Scientist: The target is a PET hydrolase/cutinase-like domain-containing protein from Micromonosporaceae, possibly just one domain of it: MLFSHGLTGSPERYAIALADWAAAGFVVAAPRYPYTNRYARPFRRADIVNQPADARYVIERVRRLDITRGDPLRARIDRDRVAAVGHSAGGYTTTGLFTAGHDPRLRSAVIMAGWQAPGAFAGPPAEMLFLQGTADPIVPVSMSRAVYARVPWTKAYILLKRESHGTYLRPGSPGYRKMRGAVVNFLRRTLHR

The starting binder is a nanobody: QVQLVESGGGSVQAGGSLRLSCAASGQFDYIFNVGWFRQAPGKEREGVAALNLVPEYPYYADSVKGRFTVSLDNAKNTVYLQMNSLKPEDTALYYCAAILLSRGRGGINAPYDYWGQGTQVTVSA

The two are predicted to dock like this:
Amino acid sequence: MLFSHGLTGSPERYAIALADWAAAGFVVAAPRYPYTNRYARPFRRADIVNQPADARYVIERVRRLDITRGDPLRARIDRDRVAAVGHSAGGYTTTGLFTAGHDPRLRSAVIMAGWQAPGAFAGPPAEMLFLQGTADPIVPVSMSRAVYARVPWTKAYILLKRESHGTYLRPGSPGYRKMRGAVVNFLRRTLHR
Amino acid sequence: QVQLVESGGGSVQAGGSLRLSCAASGQFDYIFNVGWFRQAPGKEREGVAALNLVPEYPYYADSVKGRFTVSLDNAKNTVYLQMNSLKPEDTALYYCAAILLSRGRGGINAPYDYWGQGTQVTVSA
């Protein structure tokens, strides 16, 4: 799976959730996007428009590890079963992977507090799971509902009661277990595990 | 650090239009939300409109819905308040204010961290 962080985020800010998904049997790649991560110099909020293309590149590079001699990931990556997962601007990045002509190996998406990147959902069928905190002041429920409505494939939408903007990605949050269970079960089903 | 400078205020007749500008300098890319506020003489300051910059999402007070529009020009680091069908009760000192990404709050009732000096709008009957 490819995980995409939010604005001013980084992979380490999601480390416990990423580790739980890895422990559930998923190979996790979590790139640091150069202009929108917390360490960016310069920080460029508008560079999120380029992140879907960057994500496609990372997916292809990770796939090549399956055939790279001496790499510890060699032959452990299922090259026909790829998921994309994103939070906030990473959710935006994830939606942008499923436009016309998208990679048919990209079979499932998890959108957490995201909005839609340019381009309509099109190309080979994929399944989508939406997670949304009911108290999110950054990405309102109405915005994620609008993206959900535009998905032309099998989809699910889960509200996390009283959760805010990605608070359910932290183990101390009341919504963490529900988030983890929903994501793991969805990925196991859609990635044929 | 963010500095905010309002412009575009002035006098108009009722039914007229004005466009206010909120020019931001400093760490513009870290701004999450810009709000527009107004204060008439003898009244408390009130939220009028606000814009989340990423994702772009507008908020409006009931008194201005359908008449006022907020928008963003990223190239100029500027947020606009387009005010149409102006009424004498819209007469006030108008302020813009900003919330940074680190705060993660939106809407016209959120606490704002950075404030401009204000621009006067006067609407004649």

Numbering each chain sequentially, how does the nanobody sit?

Colleague: Its CDR1 lies against the target's Phe43 and Arg45, and framework Asn74 also hydrogen-bonds to Arg45. CDR2 covers the target's Trp115 and the stretch from Ile138 to Met143, while Leu101 in CDR3 rests on the target's Leu7, Thr8 and Phe43. All structures and binding effects here are model predictions, so experiments could disagree.

Scientist: What happens with Asp29Glu, Tyr30Ile and Leu53Asp in the nanobody?

Colleague: Asp29 and Tyr30 lie against the target's Phe43, Asp29 also hydrogen-bonds to its Arg45, and Leu53 leans on that arginine. Predicted binding is far weaker, with no reliable pose. Lost packing is a plausible cause. The start remains our reference, the best design so far.

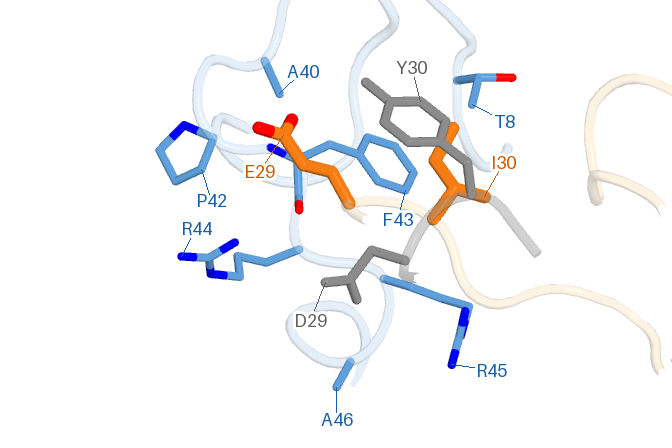
Asp29Glu and Tyr30Ile overlaid on the earlier pose near target Phe43 and Arg45, with old side chains gray, new ones orange and target residues blue. Throughout, dashed lines are the polar contacts of just the one model drawn; the text counts only contacts that most of the models share.

Scientist: And Asn52Trp, in CDR2?

Colleague: Asn52 hydrogen-bonds to the backbone of the target's Ile138. The variant is predicted to bind far more weakly and has no dependable pose. Tryptophan is probably too bulky so close to that loop.

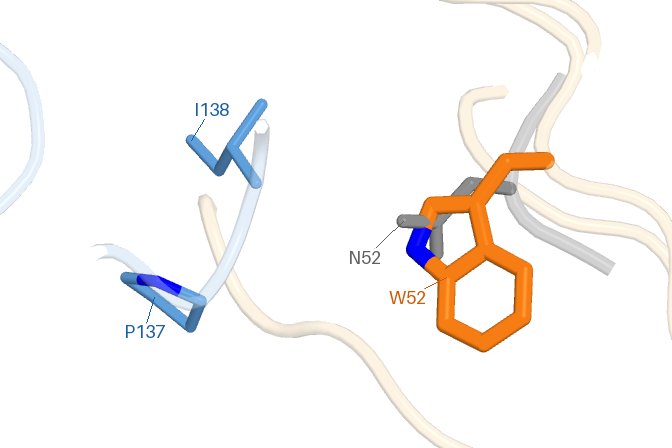
Asn52Trp beside target Pro137 and Ile138.

Scientist: What about Phe32Asp with Tyr112Arg?

Colleague: Phe32 rests on the target's Ile138, while Tyr112 in CDR3 has no lasting contact. Predicted affinity is higher, making this the reference. Asp32 grazes the target's Arg45, Arg112 stays clear, and Asn52 gains a bond to the target's Pro137 backbone, though positions 28 and 29 lose contacts. An acid near arginine may help, but neither substitution is isolated.

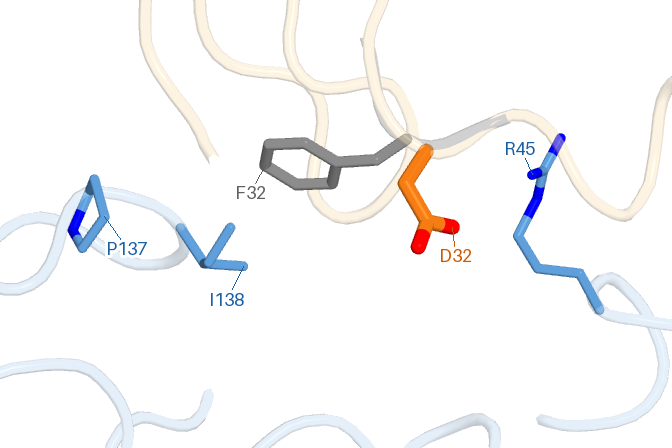
Phe32Asp with target Arg45, Pro137 and Ile138.

Scientist: How do Leu101Lys and Gly107Ser fare in CDR3?

Colleague: In the reference, Leu101 just brushes the target's Thr8, and Gly107 its Pro137. Predicted binding is much weaker. Neither new residue keeps contact, and Asn52 and Tyr57 lose hydrogen bonds, although some contacts return elsewhere. Lysine's charge may suit this largely nonpolar patch poorly.

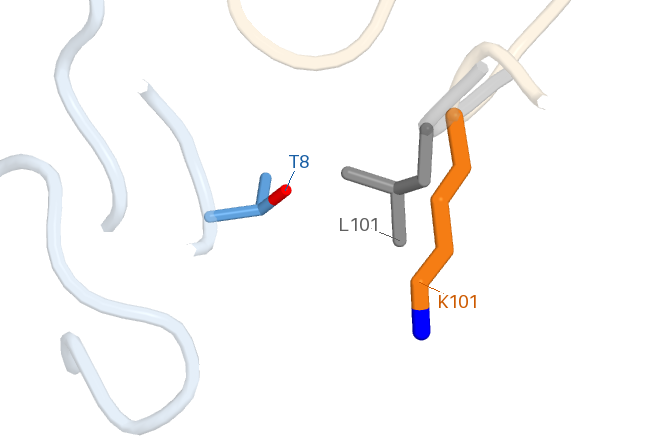
Leu101Lys near target Thr8.

Scientist: Does Phe28Gln matter?

Colleague: Phe28 now only skims the target's Arg45. Predicted affinity is essentially unchanged, so the reference stays. Gln28 bonds to Arg45 through its backbone, and Leu101 regains packing, to no evident benefit. The aromatic ring seems dispensable.

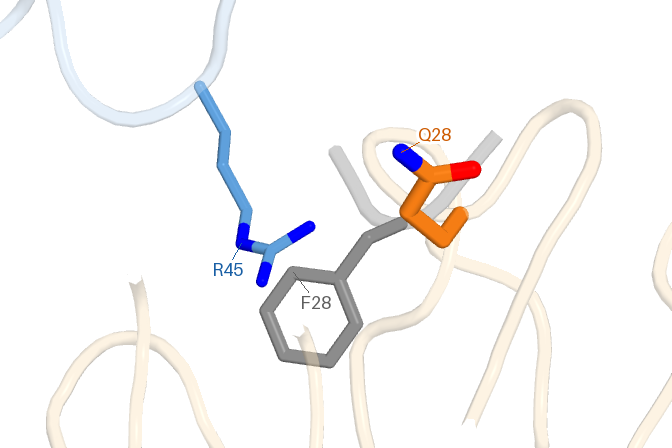
Phe28Gln beside target Arg45.

Scientist: What does Tyr59Trp do?

Colleague: Tyr59 in CDR2 hydrogen-bonds to the target's Pro137 backbone. This variant is predicted to bind much more weakly. Trp59 makes no lasting contact, and Asn52 and Tyr57 lose their hydrogen bonds, despite gains in CDR1. Tyrosine's hydroxyl probably helps anchor this edge.

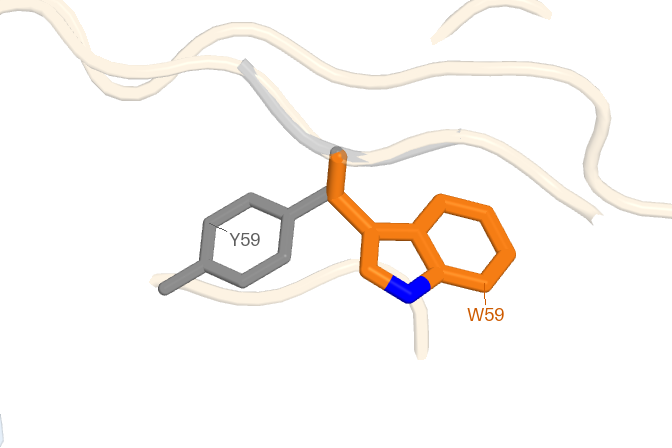
Tyr59Trp, with the old binder overlaid on the new pose and no target residue close enough to draw.

Scientist: And Pro55Phe with Glu56Gly?

Colleague: Pro55 nestles against the target's Trp115, Val139 and Met143, and Glu56 grazes Met143. Predicted binding is far weaker, and no convincing pose emerges. Phenylalanine may overfill that space, though the glycine could contribute.

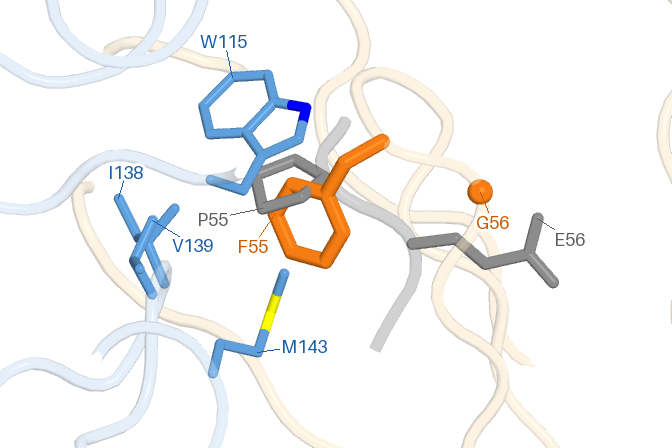
Pro55Phe and Glu56Gly near target Trp115, Val139 and Met143.

Scientist: How about Phe28Val, Asp29Tyr and Leu53Tyr?

Colleague: Phe28 and Leu53 brush the target's Arg45, and Asp29's backbone bonds to it. Predicted affinity is lower. Tyr29 keeps that bond, but Val28 and Tyr53 lose touch. Removing an acid near the target's arginines may be part of the cost.

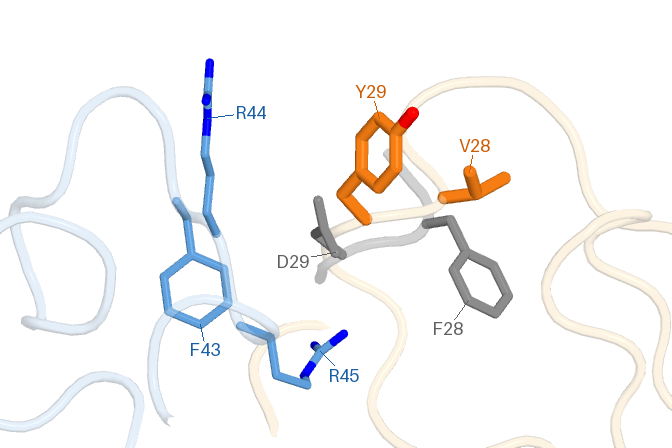
Asp29Tyr and Phe28Val near target Phe43, Arg44 and Arg45.

Scientist: What comes of Ile31Val with Ser102Leu?

Colleague: Ile31's backbone bonds to the target's Arg45, and Ser102 in CDR3 lightly touches its Ile138. Predicted binding is much weaker. The pose shifts, Val31 loses the bond, and Leu102 holds no contact. Either substitution might disturb how the loops sit.

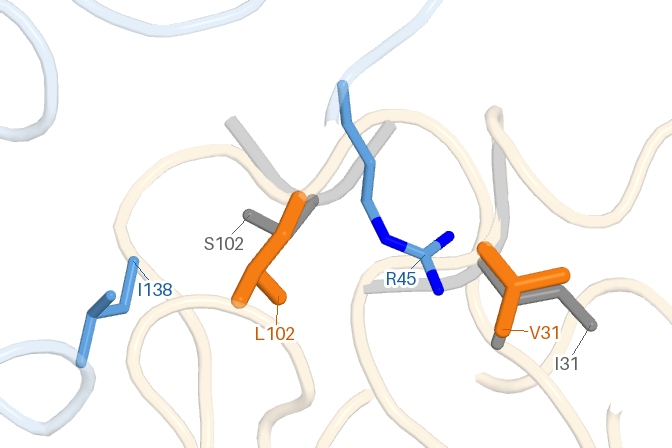
Ile31Val and Ser102Leu with target Arg45 and Ile138.

Scientist: And Phe28Pro alone?

Colleague: Phe28 still only skims the target's Arg45. The variant is predicted to bind more tightly and becomes the reference. Pro28's backbone bonds to Arg45, Asp29 settles onto the target's Phe43 and Arg45, and Leu101 reaches its Leu7. Glutamine makes that backbone bond too, so proline's advantage probably comes from restraining CDR1 in a suitable shape.

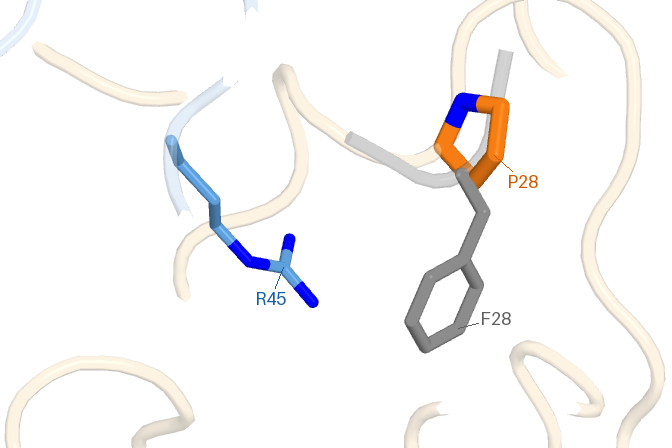
Phe28Pro beside target Arg45.

Scientist: What about Val34Met, Leu53Val and Glu56Gly?

Colleague: Val34 has no lasting target contact, Leu53 grazes the target's Arg45, and Glu56 its Met143. Predicted affinity is lower. Val53 lies against Arg45, and Met34 and Gly56 hold no contact, while Asp29 and Leu101 lose packing. Methionine might shift the loops from within the nanobody.

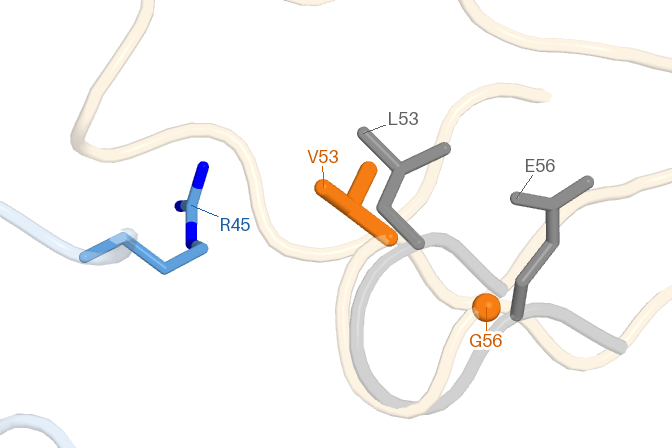
Leu53Val and Glu56Gly near target Arg45.

Scientist: And Leu53Val and Glu56Gly with Pro55Asn?

Colleague: Leu53 and Glu56 make those same light contacts, and Pro55 sits on the target's Trp115, Val139 and Met143. Predicted binding is stronger, so this becomes the reference. Asn55 retains Trp115 and Met143 and bonds to the target's Ile138 backbone, while Asn52 loses its bonds to that loop. Val53 grazes Arg45 and Gly56 stays clear. Combining packing with a hydrogen bond may favor asparagine, but no variant isolates it.

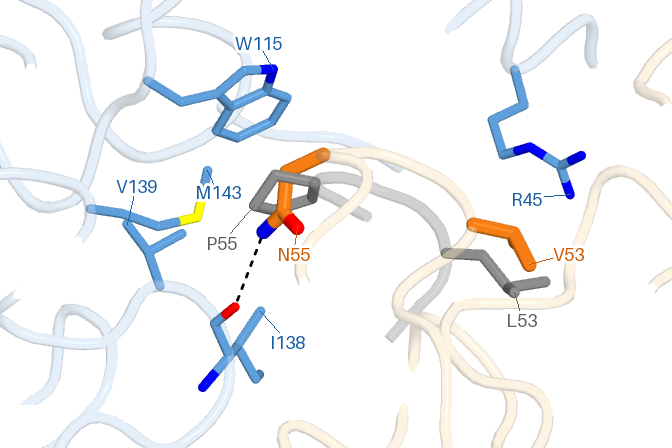
Pro55Asn and Leu53Val with target Arg45, Trp115, Ile138 and Met143.

Scientist: How does Asn55Ser with Arg105Asn compare?

Colleague: Asn55 has the packing and bond just described, and Arg105 in CDR3 brushes the target's Ile138. Predicted affinity is far lower, without a trustworthy pose. Serine may be too short to do both jobs, though losing Arg105 could also matter.

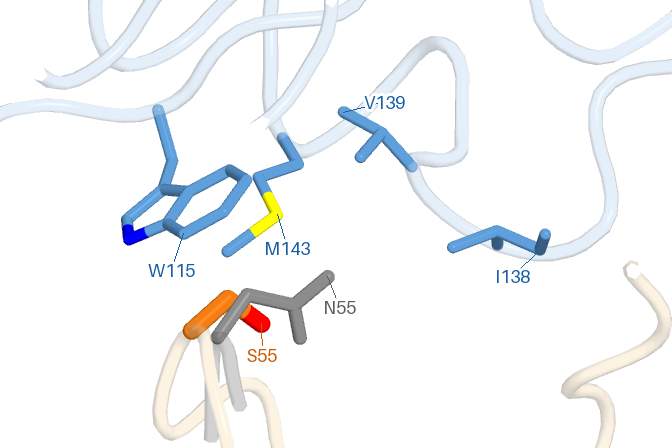
Asn55Ser near target Trp115, Ile138 and Met143.

Scientist: What happens with Val54Tyr and Tyr57Gly?

Colleague: Val54 fits against the target's Leu7, Arg45 and Trp115. Tyr57 covers its Pro140 and Met143 and bonds to its Ser142. The variant is predicted to bind far more weakly, with no reliable pose. Tyrosine probably crowds valine's niche, while glycine leaves no side chain to pack.

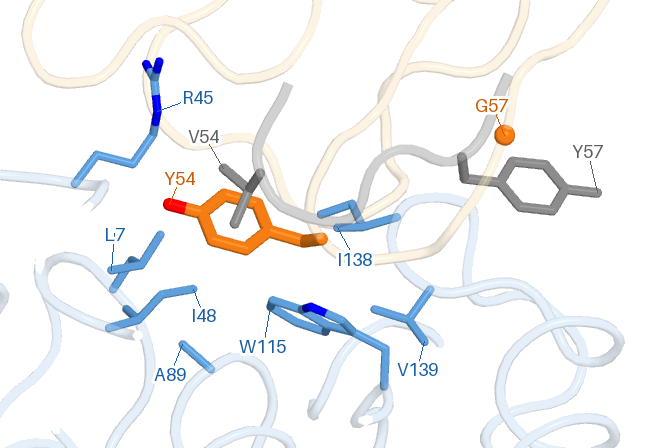
Val54Tyr and Tyr57Gly overlaid on the earlier pose near target Leu7, Arg45 and Trp115.

Scientist: And Tyr30Leu, Val53Leu and Asn55Pro?

Colleague: Tyr30 rests on the target's Phe43, Val53 grazes its Arg45, and Asn55 bonds to its Ile138 backbone. Predicted binding is weaker. Both leucines keep their predecessors' contacts, Pro55 packs broadly without that bond, and Asp29 and Asn52 gain polar contacts. The contacts don't readily explain the decline.

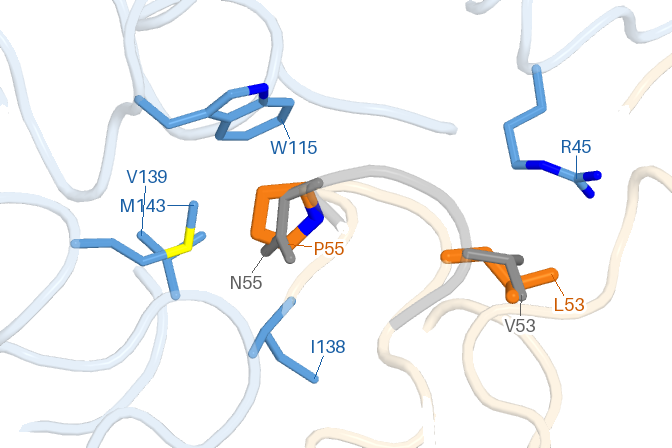
Asn55Pro and Val53Leu with target Arg45, Trp115, Ile138 and Met143.

Scientist: What about Pro28Lys, Leu101Arg and Gly104Ser?

Colleague: Pro28's backbone bonds to the target's Arg45, Leu101 lies on its Leu7, Thr8 and Phe43, and Gly104 skims its Ile138. Predicted affinity is much lower. Lys28 and Ser104 preserve their contacts, but Arg101 keeps only Thr8. As with lysine at 101, charge may displace useful nonpolar packing, though proline's restraint is also gone.

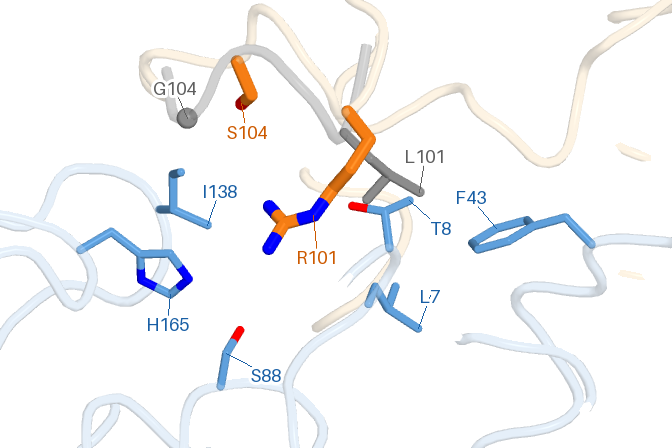
Leu101Arg and Gly104Ser near target Leu7, Thr8, Phe43 and Ile138.

Scientist: And Pro28Glu, Val54Pro and Tyr57Leu?

Colleague: Pro28 bonds to the target's Arg45, Val54 fills the niche by its Trp115, and Tyr57 spans its Pro140, Ser142 and Met143. Predicted binding is far weaker, and the pose is uncertain. Proline could distort CDR2, and leucine cannot supply tyrosine's hydrogen bond, but their effects can't be separated.

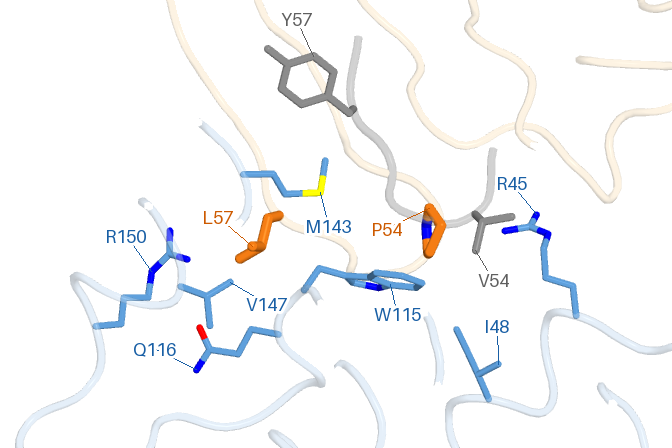
Val54Pro and Tyr57Leu near target Arg45, Trp115 and Met143.

Scientist: Which design is best overall?

Colleague: The one carrying Phe28Pro, Phe32Asp, Leu53Val, Pro55Asn, Glu56Gly and Tyr112Arg. It is predicted to bind far more tightly than the start, with a confidently modelled interface: QVQLVESGGGSVQAGGSLRLSCAASGQPDYIDNVGWFRQAPGKEREGVAALNVVNGYPYYADSVKGRFTVSLDNAKNTVYLQMNSLKPEDTALYYCAAILLSRGRGGINAPRDYWGQGTQVTVSA

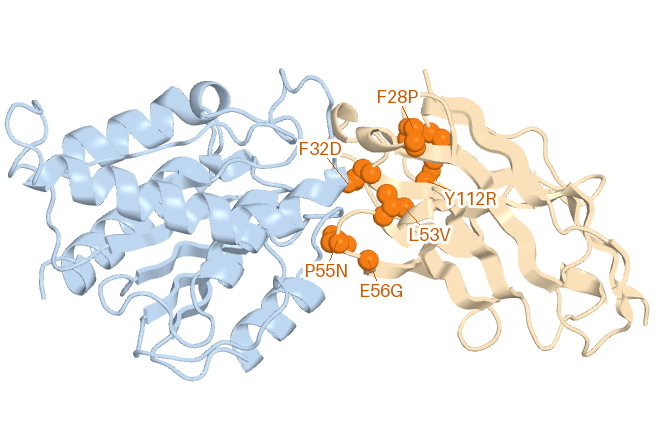
The final complex, with the target pale blue, the binder pale orange and side chains that differ from the start as orange spheres.

Scientist: So what does this target want from a binder?

Colleague: The predictions favor holding the target's Arg45 through the backbones of nanobody residues 28 and 31 and through Asn74. Proline suits position 28, Asp29 forms a salt bridge with the target's Arg44, and Tyr30 covers its Phe43. They also favor compact, nonpolar Val54 against the target's Trp115, and Leu101 on its Leu7, Thr8 and Phe43. Along the target's Pro137 to Met143, they favor side chains that can hydrogen-bond: Asn55, Tyr57 and Tyr59.

They argue against tryptophan at 52 or 59. More tentatively, since these substitutions come in groups, avoid large rings at 54 or 55, positive charge at 101, and replacing Tyr57. Extra contacts alone do not guarantee higher predicted affinity.